User: The target is a RelE/StbE family addiction module toxin from the Terrabacteria group.

Target sequence: MNYQIKFIPEALNDMKRLDHSVQPQVVKGIQKVSQNPVSINQGGYGKPLGNKDGTNLAGLYKIKFRGIGIRVVYSVEEHDGVMNIIVVSVRADNQVYQEAAKRRTKHDL

Starting nanobody: QLQLVESGGGLVQAGGSMRLSCAASRNVDDRFVGWHRQAPGKQRELVAKIFLGDTTYADSVKGRFTISRDNTKNTVYLQMNSLKVEDTAVYYCAARQLGLTEAYWGQGTQVTVSS

Modelled complex:
């Protein structure tokens, strides 16, 4: 089951800022996950995030691209079959997750 | 409604070059945009597609065709070099949501390659 992939405007800008040499790998990884983006605990590809350091990340998921140091944070609308891309970042620290929570709230995701 | 308008087709000699344009009525940065072609009596086939920096080409056109995008104009291009008679077809622009199979299609533009 393939979910519709939607980028929020900030996440699309994140993609455009990536080095062109790494964009294809990130796109292909997002496409693979979109085939079943729900939690791995439900048989999907999604690696769920929880509450971390006072930041509520419940309902968000991550994709880690270990070879290029990129992380993608997304949410899922199961009823509509939509995978919302919220952050694409070279950072691996709490800043990426705080930004994801901020953008999620701004876009009511 | 997303609308796609192709232009740039016509008659060209074998070995020549031609550039097709696909103008979108709105921003398509969040979609695959691509070119398909259909020769008479044949099934429509993917020629090339692009999403940001991720491109895919049919084996029959690799090294000869280049897909590119100008997001400031919502336009996708297909540069066709070293054209062969077998490239003769109606070329269609399509835009498809990432992860879905359904697409919006243009009306097509005829490319005819003569020897």
């Amino acid at each position: 089951m393939n979910y519709q992939i939607k980028f929020i405007p900030e996440a699309l800008n994140d993609m455009k800022r990536l080095d062109h040499s790494v964009q294809p790998q990130v796109v292909k990884g997002i496409q693979k996950v979109s085939q079943n983006p729900v939690s791995i605990n439900q048989g999907g590809y999604g690696k769920p995030l929880g509450n971390k350091d006072g930041t509520n990340l419940a309902g968000l998921y991550k994709i880690k691209f270990r070879g290029i140091g990129i992380r993608v944070v997304y949410s899922v609308e199961e009823h509509d079959g939509v995978m919302n891309i919220i952050v694409v970042s070279v950072r691996a620290d709490n800043q990426v997750y705080q930004e994801a929570a901020k953008r999620r709230t701004k876009h009511d995701l | 409604q997303l609308q796609l308008v192709e232009s740039g087709g016509g008659l060209v000699q074998a070995g020549g070059s031609m550039r097709l344009s696909c103008a979108a009525s709105r921003n398509v940065d969040d979609r695959f945009v691509g070119w398909h072609r259909q020769a008479p009596g044949k099934q429509r086939e993917l020629v090339a597609k692009i999403f940001l920096g991720d491109t895919t080409y049919a084996d029959s056109v690799k090294g000869r065709f280049t897909i590119s995008r100008d997001n400031t104009k919502n336009t996708v291009y297909l540069q066709m070099n070293s054209l062969k008679v077998e490239d003769t077809a109606v070329y269609y622009c399509a835009a498809r949501q990432l992860g879905l199979t359904e697409a919006y299609w243009g009306q097509g533009t005829q490319v005819t390659v003569s020897s």

Advisor: Every complex here is a computed model, and every binding outcome is a prediction drawn from it, not a measurement.

User: Numbering sequentially along each chain, the first round is D29F in the binder's CDR1. What happens?

Advisor: The starting design has no reliable placement on the target, so D29 has no contacts to name. D29F is predicted to bind worse and is dropped. It trades a negative charge for an aromatic ring, but the pose stays too uncertain to show why that hurts.

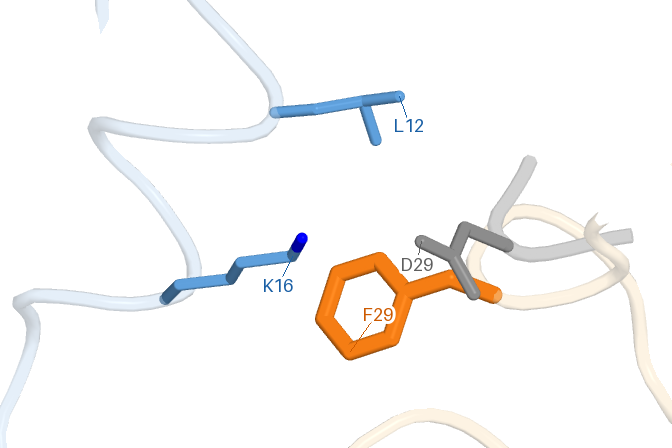
D29F is shown with the old side chain in gray, the new one in orange, and target residues L12 and K16 in blue. These views use one predicted model apiece and draw its polar contacts as dashes; some don't hold up in repeat predictions, and the text doesn't count them.

User: What about L98R, in CDR3?

Advisor: L98 has no dependable partners either. With a long, positive arginine replacing the hydrophobic leucine, the nanobody is predicted to bind worse. Its position remains unsettled, and L98 stays.

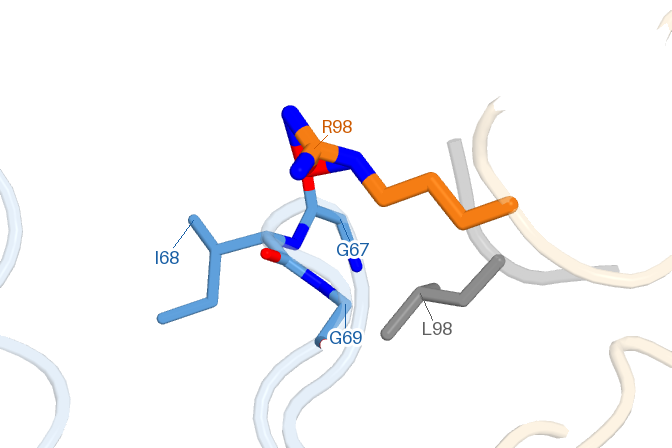
L98R is shown near target G67, I68 and G69, with the old binder laid onto the new pose.

User: And back at position 29, D29S?

Advisor: This swaps the charge for a small hydroxyl side chain, and predicted binding is about the same. Neither version docks convincingly, so the starting sequence remains the working design.

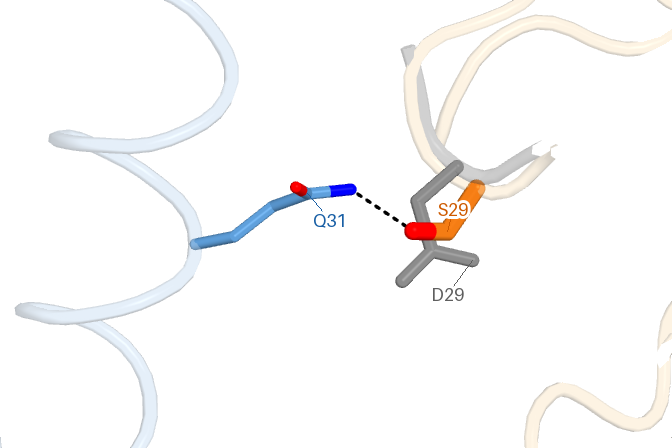
D29S appears beside target Q31, with the old binder superimposed on the new pose.

User: How does F51G in CDR2 fare?

Advisor: It removes an aromatic side chain whose partners are still unclear, and the design is predicted to bind worse. Lost hydrophobic surface or a looser loop could be responsible, though there is no trustworthy pose to check. F51 is retained.

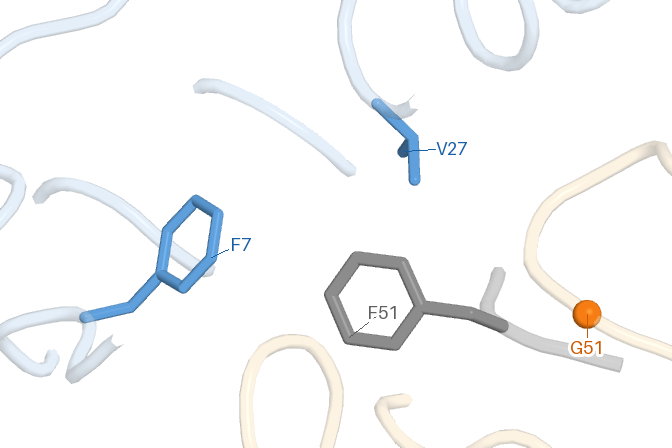
F51G is shown with target F7 and V27.

User: What does D30V do in CDR1?

Advisor: An aspartate with no assignable contacts becomes a branched, nonpolar valine. The prediction is for worse binding, with no settled interface to explain it, and the change is discarded.

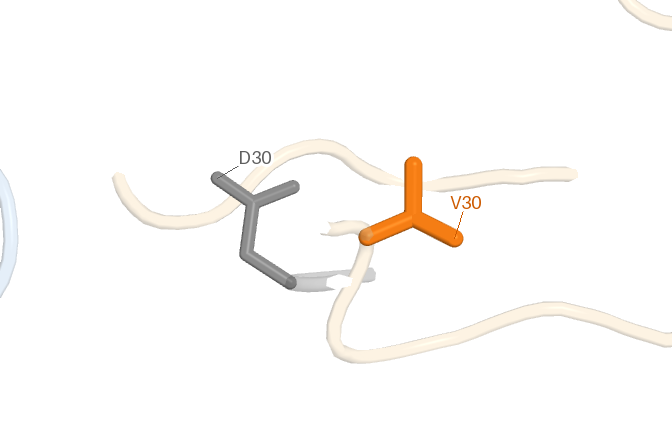
D30V is shown with the old binder laid onto the new pose and no target residue near enough to draw.

User: And F32H, in the same loop?

Advisor: Histidine keeps a ring but makes it smaller and more polar. Predicted binding is essentially unchanged. The pose is uncertain before and after, and the working design keeps F32.

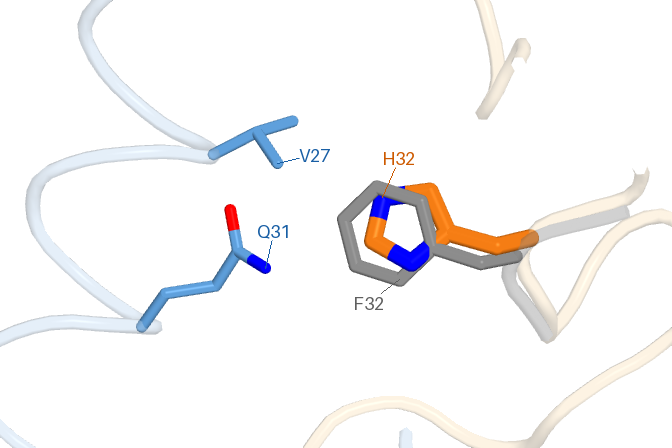
F32H appears with target V27 and Q31.

User: What about L52D, in CDR2?

Advisor: Here a leucine of unknown contacts gives way to a negative charge, and the variant is predicted to bind worse. The position may prefer a hydrophobic side chain, but the docking is too doubtful to confirm that. L52 stays.

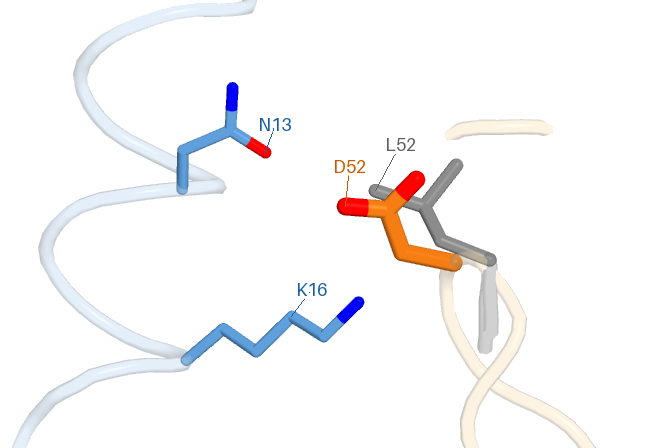
L52D is shown near target N13 and K16, with the old binder overlaid on the new pose.

User: How does G99E in CDR3 turn out?

Advisor: G99, also without established partners, gains a charged side chain. Worse binding is predicted, the nanobody still has no clear placement, and the change is set aside.

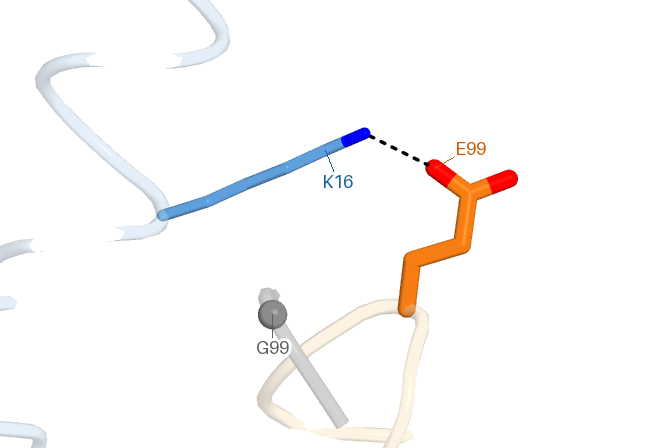
G99E appears near target K16, with the old binder laid onto the new pose.

User: And a hydrophobic residue there, G99L?

Advisor: That is also predicted to bind worse, again without a reliable pose. Since both charged and nonpolar replacements lose, glycine's small size or backbone freedom may be what matters. The working design is still the starting sequence.

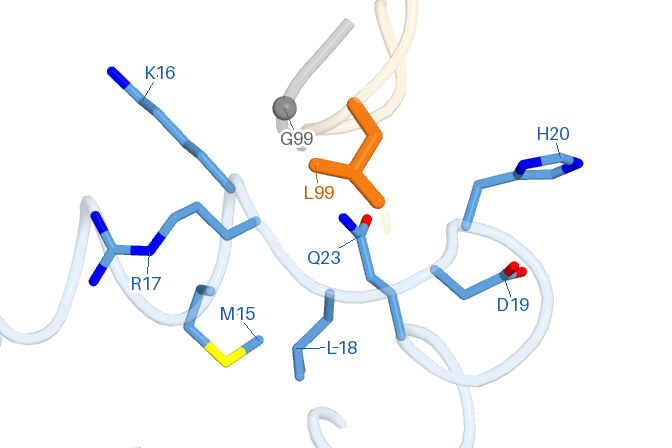
G99L is shown by target residues including M15, K16, H20 and Q23, with the old binder superimposed on the new pose.

User: What happens with D54Y, in CDR2?

Advisor: D54 has no contacts that can be trusted. With tyrosine there, the nanobody is predicted to bind far better, and this becomes the working design.

The model now places the binder with confidence, and Y54 lies against target P24, V27 and K28 on a helix. Proline, valine and the hydrocarbon stem of lysine offer a largely nonpolar surface. That probably suits a broad aromatic ring better than a short carboxylate, which is costly to take out of water.

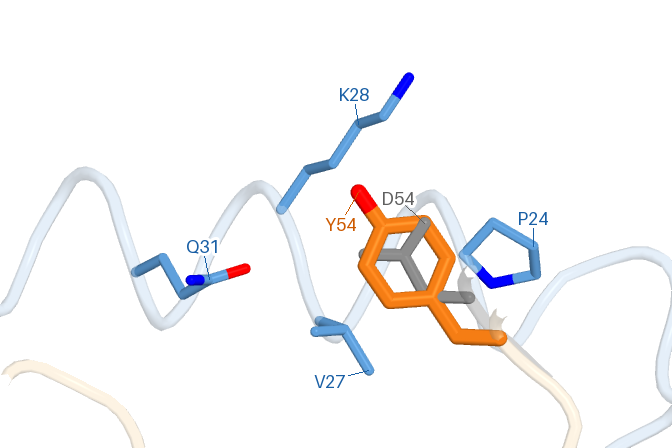
D54Y is shown with target P24, V27, K28 and Q31.

User: What about its neighbor, G53D?

Advisor: G53 makes a backbone hydrogen bond to target Q23. The aspartate version is predicted to bind better and is carried forward alongside Y54.

D53 keeps that bond, adds a hydrogen bond to target H20, and rests against H20, Q23 and P24. Binder L52 also gains contact with Q23. The likely benefit is that a short polar side chain reaches a polar partner that glycine leaves unused.

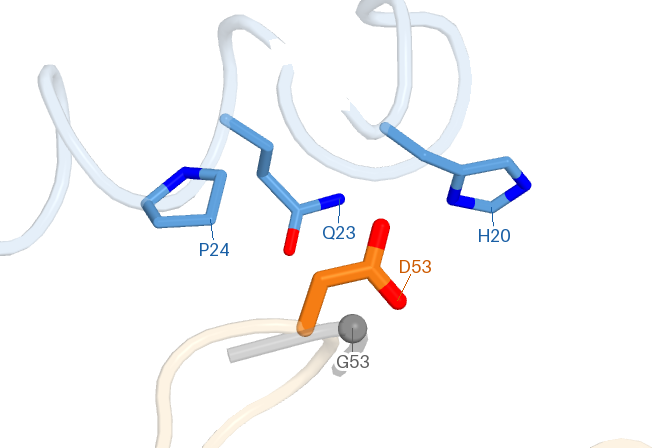
G53D appears with target H20, Q23 and P24.

User: How does L52I do?

Advisor: L52 sits against target M15 and Q23 in the working design. Its isomer is predicted to bind worse, so leucine stays.

I52 still touches M15 but meets K16 instead of Q23, while binder D53 gains a hydrogen bond to Q23 and loses contact with P24. Isoleucine branches closer to the backbone, which may shift the loop's fit. Shape seems to count here as well as hydrophobicity.

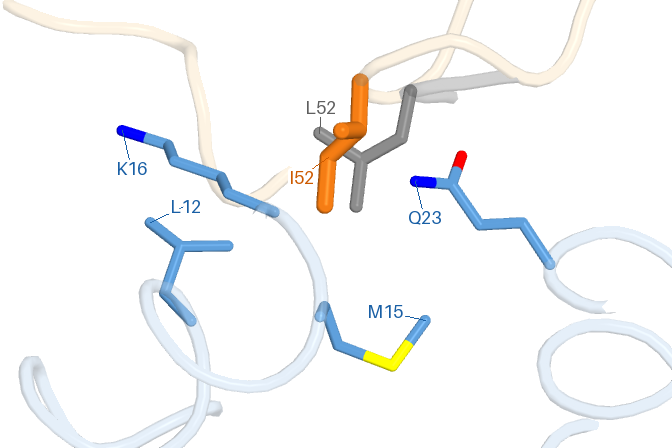
L52I is shown with target L12, M15, K16 and Q23.

User: And Y54F?

Advisor: Y54 lies on target P24, V27 and K28, and this change removes only its hydroxyl. The result is predicted to bind far worse and is not kept.

F54 touches the same residues. Elsewhere, binder D53 loses target P24 and binder L98 gains target F7. These small shifts do not explain so large a drop. The hydroxyl appears to matter, but no hydrogen bond from it is identified.

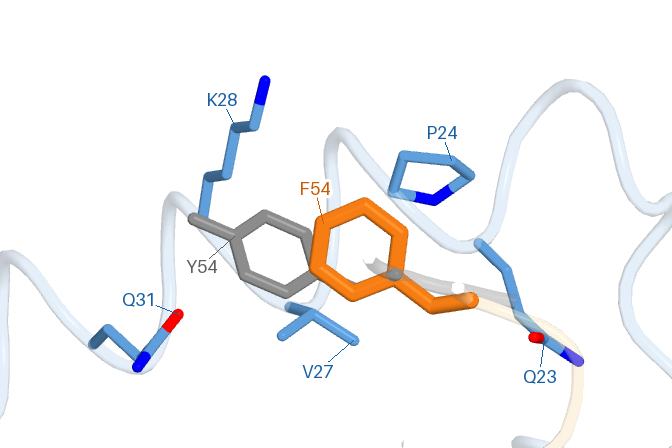
Y54F appears among target Q23, P24, V27, K28 and Q31.

User: What does F51V do?

Advisor: F51 presses into a hydrophobic patch made of target F7, L12 and V27. With valine, far worse binding is predicted, and the nanobody no longer has a dependable pose. Valine is nonpolar too, but is probably too short to span the patch from strand residue F7 to the helices. The working design keeps F51.

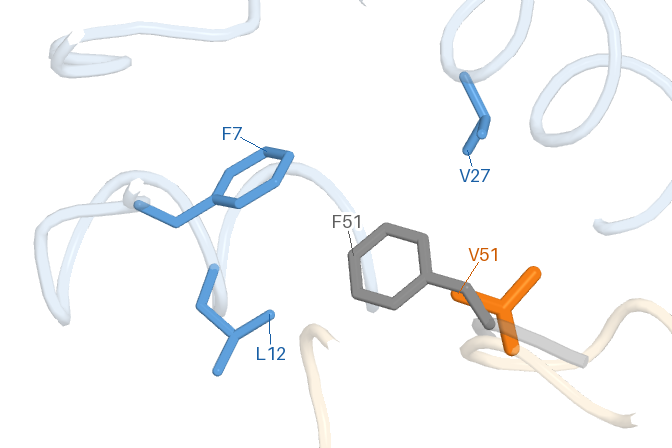
F51V is shown with target F7, L12 and V27.

User: And a larger ring there, F51W?

Advisor: Starting from the same phenylalanine contacts with target F7, L12 and V27, this too is predicted to bind far worse, and the placement again becomes uncertain. Tryptophan may be too bulky for the space. With glycine and valine also losing, the patch seems to favor phenylalanine's particular size and shape, and F51 stays.

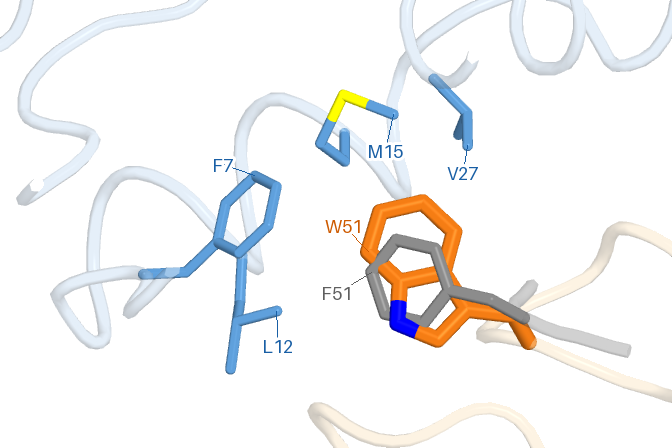
F51W appears with target F7, L12, M15 and V27.

User: What about Y54S?

Advisor: This replaces the ring lying on target P24, V27 and K28 with a small side chain that still carries a hydroxyl. It is predicted to bind far worse and is dropped.

S54 reaches P24 and V27 but not K28, and binder D53 slips away from P24. Serine presumably covers too little of the helix. Taken with Y54F, this suggests that neither a hydroxyl nor a ring alone can stand in for tyrosine.

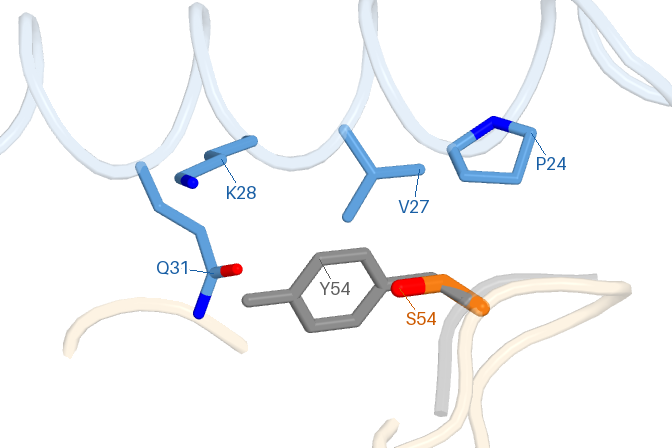
Y54S is shown with target P24, V27, K28 and Q31.

User: How does Q97N in CDR3 turn out?

Advisor: Q97 touches target Q4, on a strand. Shortened by one methylene, it gives a design predicted to bind far better, and N97 joins D53 and Y54 in the working design.

N97 contacts both Q4 and I5 and hydrogen bonds to the backbone of I5. Binder L98 gains contact with target F7 and a backbone hydrogen bond to Q31, while binder Y54 gains a backbone hydrogen bond to Q23. In exchange, D53 gives up its packing against target Q23 and P24, and Y54 leaves K28.

The shorter amide probably meets the strand at a better distance, letting both loops settle differently. The contact between D53 and P24 disappears here too, so its loss is unlikely to explain the earlier setbacks by itself.

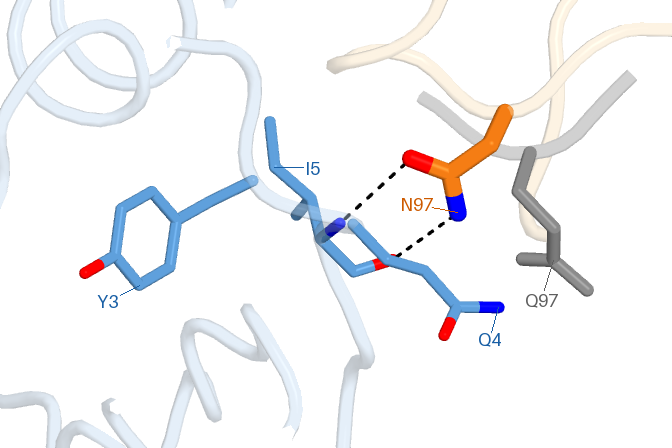
Q97N appears with target Y3, Q4 and I5.

User: What happens with Y54N on that background?

Advisor: Y54 now rests on target P24 and V27, with its backbone hydrogen bond to Q23. The asparagine variant is predicted to bind worse, so tyrosine remains.

N54 keeps only the P24 contact, and binder D29 stops packing against target K16. A small polar amide likely cannot cover V27 or hold the loop as tyrosine does.

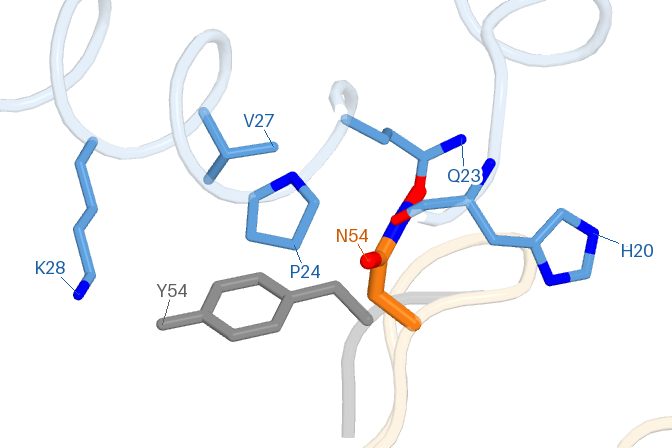
Y54N is shown with target H20, Q23, P24, V27 and K28.

User: And G99T?

Advisor: G99 only grazes target N2, Y3, I5 and S34. Threonine there is predicted to make binding far worse, and the change is rejected.

T99 packs against target Q4 and I5, and binder F32 picks up V27. However, binder N97 loses its packing on I5, L100 loses target N2, and Y54 loses its backbone bond to Q23. The added side chain may crowd CDR3 or restrict its shape, which would also fit the losses with glutamate and leucine. New contacts need not help when they displace existing ones.

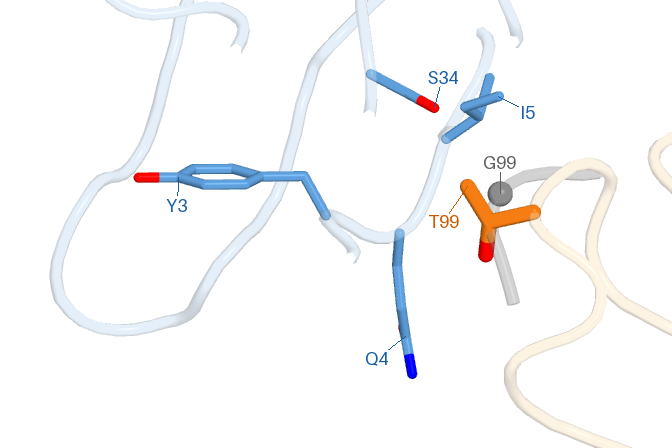
G99T appears with target Y3, Q4, I5 and S34.

User: Which design comes out best overall?

Advisor: The one carrying G53D, D54Y and Q97N. It has a confidently modeled interface and is predicted to bind far better than the starting nanobody.

Final sequence: QLQLVESGGGLVQAGGSMRLSCAASRNVDDRFVGWHRQAPGKQRELVAKIFLDYTTYADSVKGRFTISRDNTKNTVYLQMNSLKVEDTAVYYCAARNLGLTEAYWGQGTQVTVSS

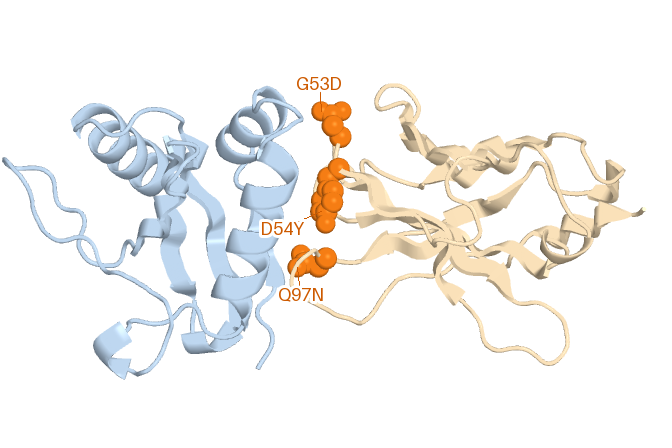
The whole final complex is shown with the target in pale blue, the binder in pale orange, and the side chains changed by G53D, D54Y and Q97N as orange spheres.

User: What does this target want from a binder?

Advisor: The predictions favor a closely fitted hydrophobic center with hydrogen bonds around it. In CDR2, that means phenylalanine at 51 against target F7 and V27, leucine at 52 against M15, K16 and Q23, aspartate at 53 bonding to H20, and tyrosine at 54 over P24 and V27. Both 53 and 54 also make backbone hydrogen bonds to Q23.

In CDR3, they favor asparagine's short amide at 97, bonding to the backbone of target I5, leucine at 98 against I5 and F7, and glycine at 99. Binder L100 touches target N2 and Q4, though no change tests it. In CDR1, D29 forms a salt bridge with target K16, of uncertain value because serine does about as well in the starting design.

The changes to avoid, by these predictions, are shrinking or enlarging F51, removing either the ring or the hydroxyl of Y54, moving the branch point of L52, and adding a side chain at 99. Aspartate at 52, arginine at 98, phenylalanine at 29 and valine at 30 are also disfavored, although those results come without a reliable pose.